Engineer: How does a nanobody grip a mostly helical surface where greasy side chains sit among polar and positively charged ones? It has to bury carbon without stranding groups that need water or a hydrogen-bond partner. Our target is an HTH cro/C1-type domain-containing protein from Bacillota.

Target sequence: MRETIFDEHAMRLLLASKGLTIEAWAKALNISKVTLYRKMSGESDFWRDEIQKTCEFVEEKSLNYIFFASRVT

Starting nanobody: EVQLVESGGGLVQPGGSLRLSCTASGMTSYNYVMGWYRQAPGNQRELAATITSSGLTYYADSVKGRFTISRDKNTVYLQMNSLKPEDTAVYYCHLYYISRDGGSNDYWGQGTQVTVSS

This is the structural model for those sequences.
């Protein structure tokens, strides 16, 4: 069991708060929408460069609270 | 059932001010984003300002420093100062939240006209 997870809810709210879409995010990462959904669900991991590109896309210095969220038991 | 009731808008001279309000009812989520989008004739709808249920705000560059978004319970206000002719648009209240089943939910107001003209 991983000690950290991707917080999909927080990410979706962040995108909405800045008027950004999943489609635009996938394009910014140069991956398909299907591939992005797999990463968001935890079926695959985000690469380091994808995390950095996400920060650039949403204009935030760090998204550790989203990409490395603590698992709630 | 979620309902958005918006008010405000109107005609104002350049440099003037207006205040928009939007009240949301029937929401069942504590985590949401509310805000204002605007659409000028011939343009796509664009974000103007948003505020989260936790109080975090975001502004488009074109309105930053002139518009202030705030929230009091279920009502969101957009204070628009130093208005320019370029701010002329229909302003739409927007509510976004994720339901417990993971579905995205978007609600839009009817829109209110803001016209900045001498």
């Amino acid at each position: 069991m991983r000690e950290t997870i991707f917080d999909e809810h927080a990410m979706r709210l962040l995108l909405a708060s800045k008027g950004l879409t999943i489609e635009a995010w996938a394009k910014a990462l140069n991956i398909s929408k299907v591939t992005l959904y797999r990463k968001m669900s935890g079926e695959s991991d985000f690469w380091r460069d994808e995390i950095q590109k996400t920060c650039e896309f949403v204009e935030e210095k760090s998204l550790n609270y989203i990409f490395f969220a603590s698992r709630v038991t | 059932e979620v309902q958005l009731v918006e008010s405000g808008g109107g005609l104002v001279q350049p440099g003037g001010s207006l205040r928009l309000s939007c009240t949301a009812s029937g929401m069942t989520s504590y985590n949401y984003v509310m805000g204002w989008y605007r659409q000028a004739p011939g343009n796509q709808r664009e974000l103007a300002a948003t505020i989260t249920s936790s109080g975090l705000t975001y502004y488009a560059d074109s309105v930053k420093g002139r518009f202030t978004i705030s929230r009091d319970k279920n009502t969101v206000y957009l204070q628009m100062n130093s208005l320019k002719p370029e701010d002329t648009a229909v302003y739409y209240c927007h509510l976004y939240y994720i339901s417990r089943d993971g579905g995205s939910n978007d609600y839009w107001g009817q829109g209110t006209q803001v016209t900045v003209s001498s």

Analyst: Every structure and binding effect here comes from computational prediction, not measurement. Numbering is sequential along each chain, with no antibody scheme. Mutations are always in the binder, and each candidate is compared with its parent, the best design so far.

Engineer: Take V to I at position 33, Y to S at 58 and Y to L at 96. V33 rests against target L13, A16 and S17, Y58 against target K18, and Y96 against target L13 and A16. What is the expected outcome?

Analyst: Probably much weaker binding. No reliable pose emerges. Removing two contacting rings may cost packing, but the mutations' effects can't be separated.

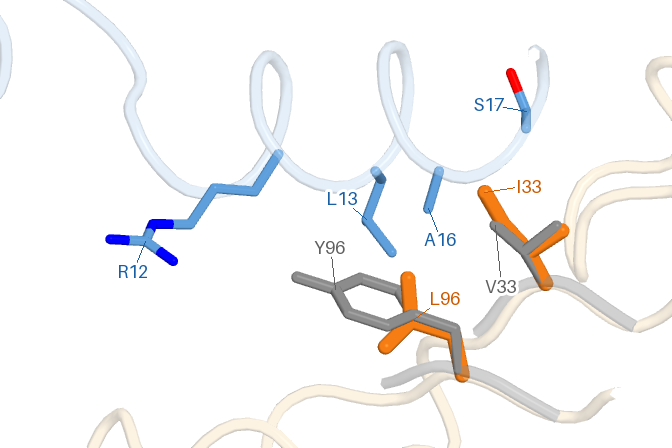
Y to L at position 96 and V to I at 33, overlaid on the parent's pose, with old side chains gray, new ones orange, and target R12, L13, A16 and S17 blue. Each close-up shows one of several predicted models, with close polar atoms joined by dashes; the discussion ignores those that don't recur across predictions.

Engineer: Does binding rise with T to V at position 52 and Y to D at 96? T52 grazes target S17, while Y96 covers target L13 and A16.

Analyst: No, it is predicted to fall steeply, leaving the pose uncertain. Burying a carboxylate against those nonpolar side chains is plausibly costly.

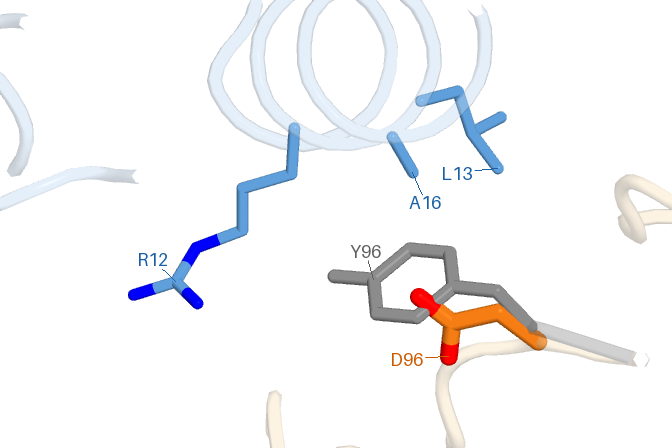
Y to D at position 96, overlaid near target R12, L13 and A16.

Engineer: Is Y to Q at position 58 worth it alone? That replaces the CDR2 ring lying against target K18.

Analyst: Probably not; predicted binding drops sharply, with no dependable pose. The ring likely supports this parent by packing along the lysine, and glutamine apparently offers no substitute.

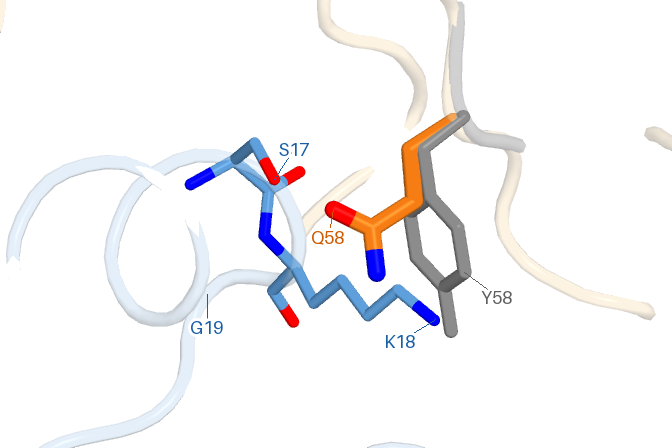
Y to Q at position 58, overlaid near target S17, K18 and G19.

Engineer: Consider N to D at position 31, V to P at 33 and T to S at 50. N31 brushes target L13, V33 meets target L13, A16 and S17, and T50 packs against target S17 and hydrogen-bonds to its backbone. Is the complex more or less stable?

Analyst: Far less stable in prediction, with no clear placement. Proline may distort the binder's backbone, while serine lacks threonine's methyl for packing.

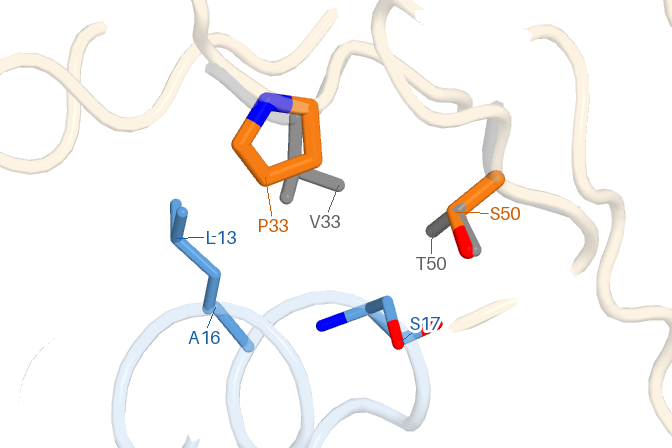
V to P at position 33 and T to S at 50, overlaid near target L13, A16 and S17.

Engineer: Which way does binding move with N to Y at position 31, T to I at 52 and Y to N at 58? The old residues respectively skim target L13, skim S17 and lean on K18.

Analyst: Upward, as modelled, so this becomes the parent. Y31 packs against target H9 and L13, I52 against target L13 and S17, and N58 hydrogen-bonds to the target's S17 backbone. In CDR3, I98 gains target L13, and the G102 backbone bonds to target R12. Fuller burial of the leucine and the new bonds probably help, though no mutation earns sole credit.

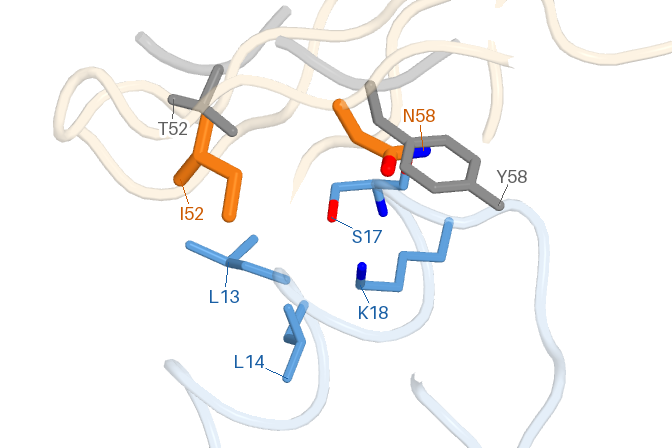
T to I at position 52 and Y to N at 58, beside target L13, L14, S17 and K18.

Engineer: What should we expect from V to L at position 33, T to I at 50 and S to L at 104? V33 contacts target L13 and S17, T50 bonds to that serine's backbone, and S104 just reaches target R12.

Analyst: Greatly diminished predicted binding, without a trustworthy pose. Isoleucine lacks threonine's hydrogen-bonding hydroxyl, and the larger side chains may crowd the interface.

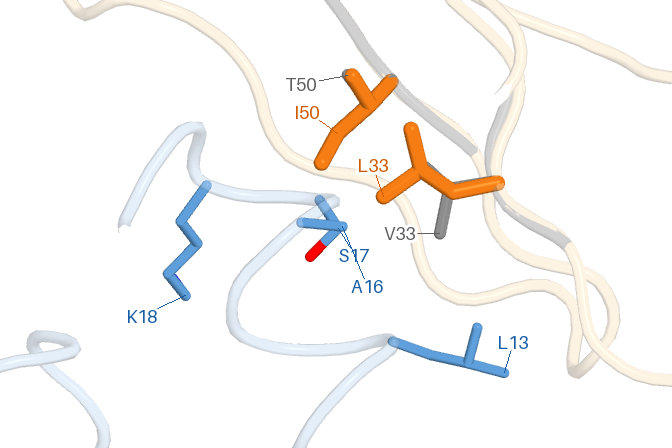
V to L at position 33 and T to I at 50, overlaid near target L13, A16, S17 and K18.

Engineer: Does binding rise after Y to F at position 31, Y to R at 96 and G to D at 102? Y31 touches target H9 and L13, Y96 touches target R12, L13 and A16, and G102's backbone bonds to target R12.

Analyst: No, computed binding falls heavily, and the pose is unresolved. One possible cause is repulsion between the new arginine and target R12.

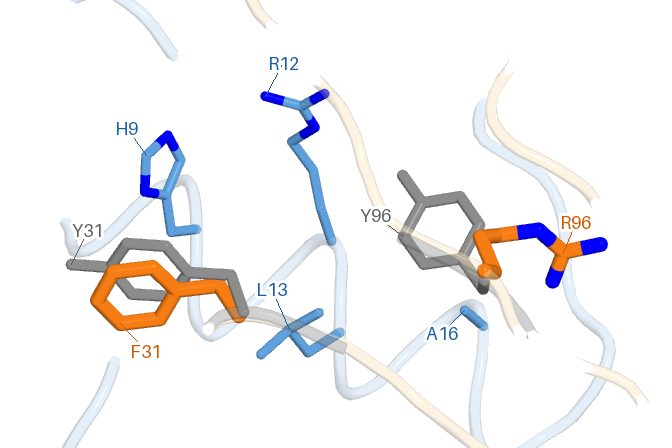
Y to R at position 96 and Y to F at 31, overlaid near target H9, R12, L13 and A16.

Engineer: I'm considering N to Y at position 58, Y to A at 96 and G to E at 102. N58 bonds to target S17, Y96 covers target R12, L13 and A16, and G102 bonds to that arginine. Worth it?

Analyst: Probably not; a large binding loss is predicted, with no credible pose. Alanine may leave a hollow where the ring sits, though the other mutations could contribute.

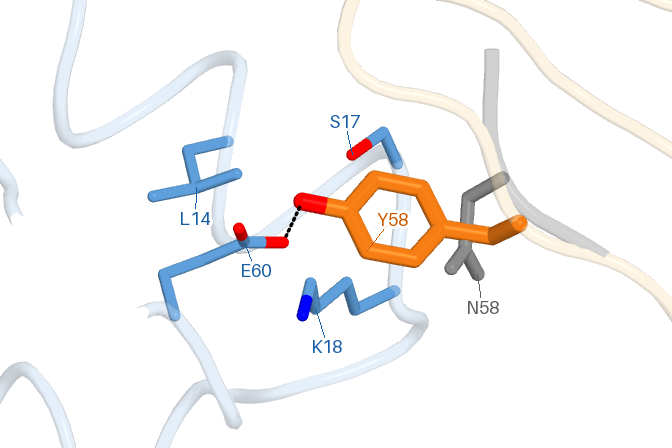
N to Y at position 58, with target L14, S17, K18 and E60.

Engineer: Would Y to M at position 31 and I to N at 98 make the complex more or less stable? Both old residues contact target H9 and L13, and I98 also meets target R12.

Analyst: Much less stable, by prediction. M31 keeps both partners, but N98 retains only target H9, and G102's bond to target R12 disappears. That suggests lost nonpolar packing at 98, without isolating it.

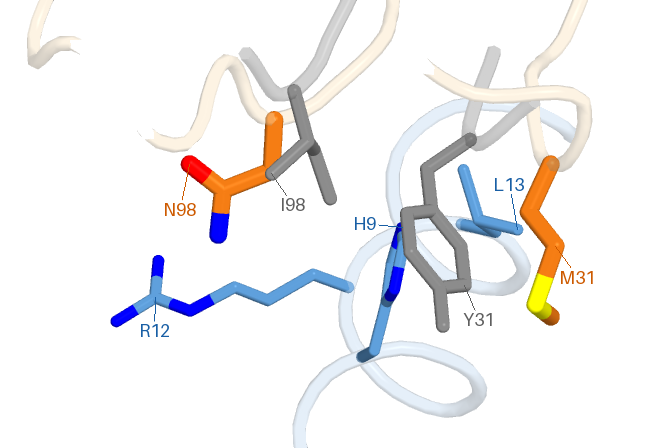
I to N at position 98 and Y to M at 31, beside target H9, R12 and L13.

Engineer: In what direction, if any, does S to R at position 53 move binding? The serine lightly touches target L13.

Analyst: Steeply downward in the prediction. R53 finds no lasting partner. So faint a lost contact hardly explains this, though added positive charge may suit the site poorly.

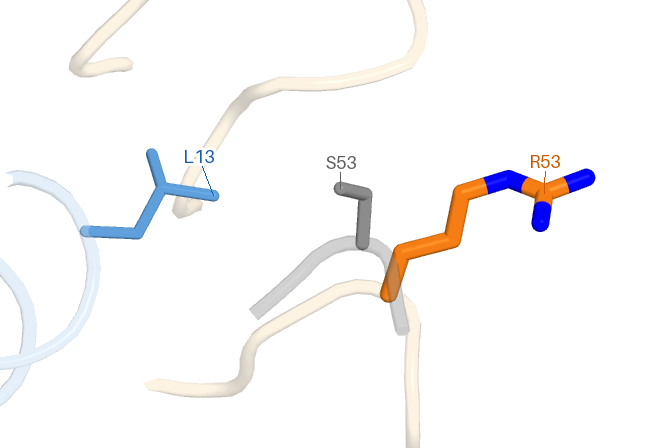
S to R at position 53, near target L13.

Engineer: What is expected from Y to D at position 30, a CDR1 residue with no persistent target contact?

Analyst: Improved binding is predicted, and the mutation carries forward. D30 makes no steady contact either, but binder S104 now hydrogen-bonds to target R12. Long-range attraction to the site's positive charges is one possible explanation.

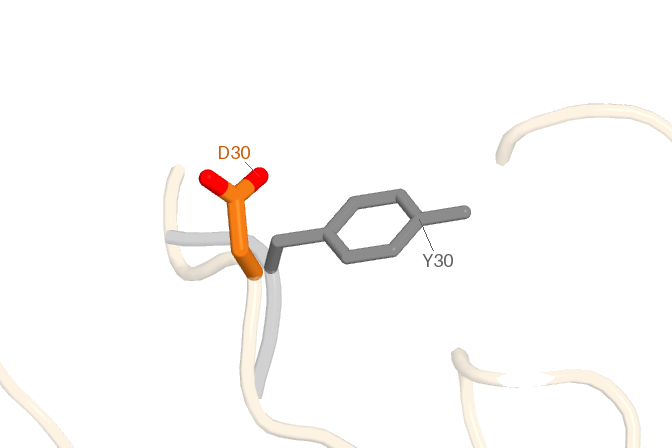
Y to D at position 30, with no target residue close enough to draw.

Engineer: Does binding rise with L to I at position 56, Y to T at 96 and G to Q at 102? L56 grazes target L14, Y96 covers target L13 and A16, and G102 bonds to target R12.

Analyst: No, it is expected to plunge, and the binder can't be placed reliably. Threonine probably lacks the ring's reach, and replacing glycine may restrict the loop.

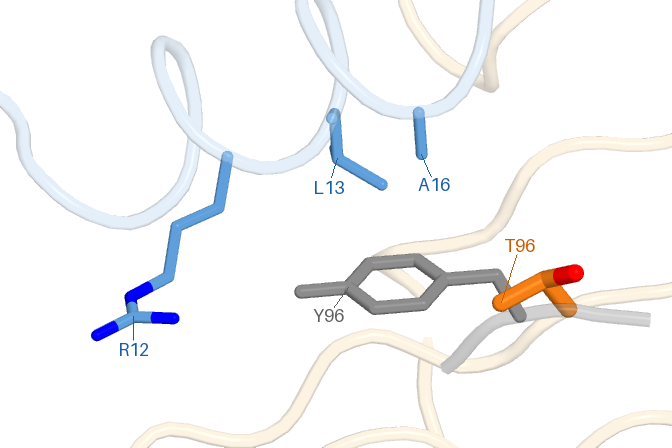
Y to T at position 96, with target R12, L13 and A16.

Engineer: How about T to I at position 57 with D to N at 106? Neither old residue consistently touches the target. Worthwhile?

Analyst: Probably, yes. A binding gain is predicted, making this the parent. Neither new residue holds a target contact, so the contacts leave the gain unexplained.

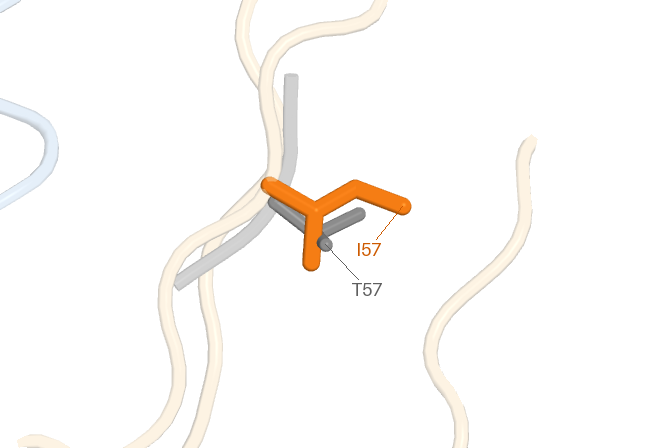
T to I at position 57, with no target residue near enough to show.

Engineer: Suppose we make Y to V at position 31, S to Q at 53 and S to G at 104. Y31 meets target H9 and L13, S53 brushes that leucine, and S104 bonds to target R12. More stable or less?

Analyst: The modelled complex is far less stable. V31 reaches only target L13, while Q53 and G104 have no steady partners. Binder Y96 gains packing against target R12, apparently too little compensation.

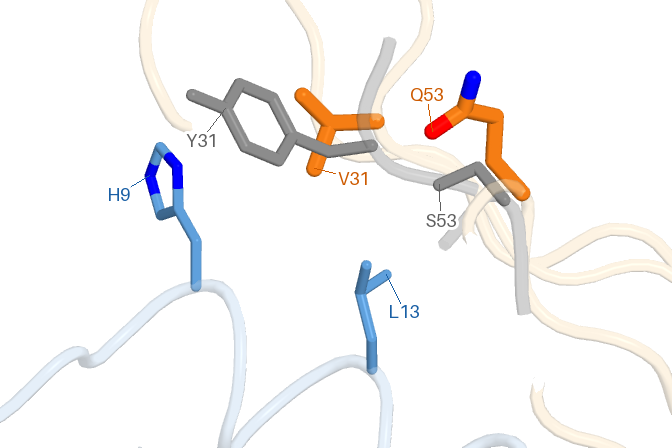
Y to V at position 31 and S to Q at 53, near target H9 and L13.

Engineer: Where does binding go with Y to N at position 31, V to M at 33 and N to D at 58? Y31 contacts target H9 and L13, and V33 target L13, A16 and S17. N58 bonds to the target's S17 backbone and leans on its K18.

Analyst: Sharply downward, as computed, with no convincing pose. Losing the ring, crowding position 33 and removing asparagine's hydrogen-bond donor could each contribute.

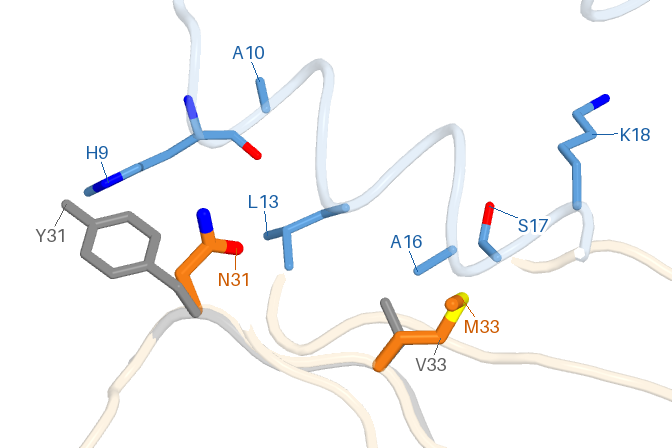
V to M at position 33 and Y to N at 31, overlaid near target H9, L13, A16, S17 and K18.

Engineer: What is the likely outcome of I to Y at position 98? The isoleucine nestles against target H9, R12 and L13.

Analyst: Diminished binding is predicted. Y98 keeps target H9 and R12 and adds a backbone hydrogen bond to the histidine, but loses target L13. Binder V33 loses target A16, and both G102 and S104 lose their bonds to target R12. The bulkier ring may displace CDR3.

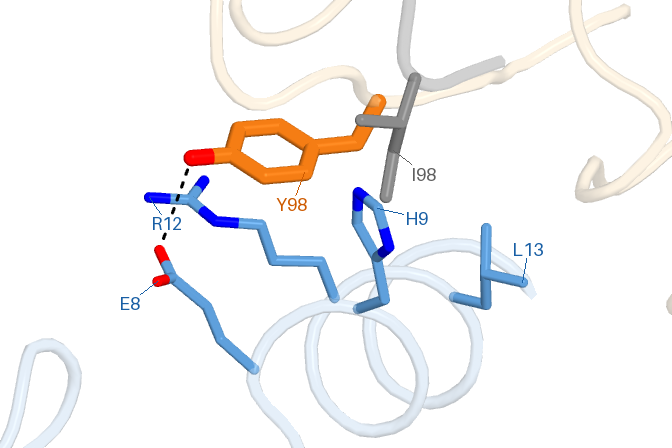
I to Y at position 98, beside target E8, H9, R12 and L13.

Engineer: Which design comes out best overall?

Analyst: The one carrying Y to D at position 30, N to Y at 31, T to I at 52, T to I at 57, Y to N at 58 and D to N at 106. Its predicted binding is far better than the starting design's, and its interface is confidently modelled.

Final sequence: EVQLVESGGGLVQPGGSLRLSCTASGMTSDYYVMGWYRQAPGNQRELAATIISSGLINYADSVKGRFTISRDKNTVYLQMNSLKPEDTAVYYCHLYYISRDGGSNNYWGQGTQVTVSS

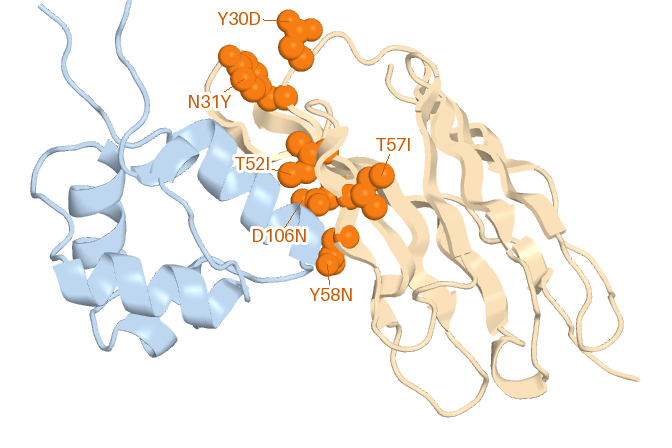
The whole final complex, with the target pale blue, the binder pale orange and side chains that differ from the start as orange spheres.

Engineer: So what does this target want from a binder?

Analyst: The predictions favor hydrophobic cover around target L13 and its neighbors: rings at binder positions 31 and 96, compact valine at 33, and isoleucines at 52 and 98. Hydrogen bonds flank that cover, from T50 and N58 to the target's S17 backbone, and from S104 and the G102 backbone to target R12. Binder L47 and N58 pack against target K18. Outside the contacts, D30 and the I57 and N106 pair are also favored.

They argue against tyrosine at 98, arginine at 53 and, in the starting design, glutamine at 58. Every candidate replacing V33, T50, Y96, G102 or S104 also fares badly, although those mutations always come with others, so their individual costs remain uncertain.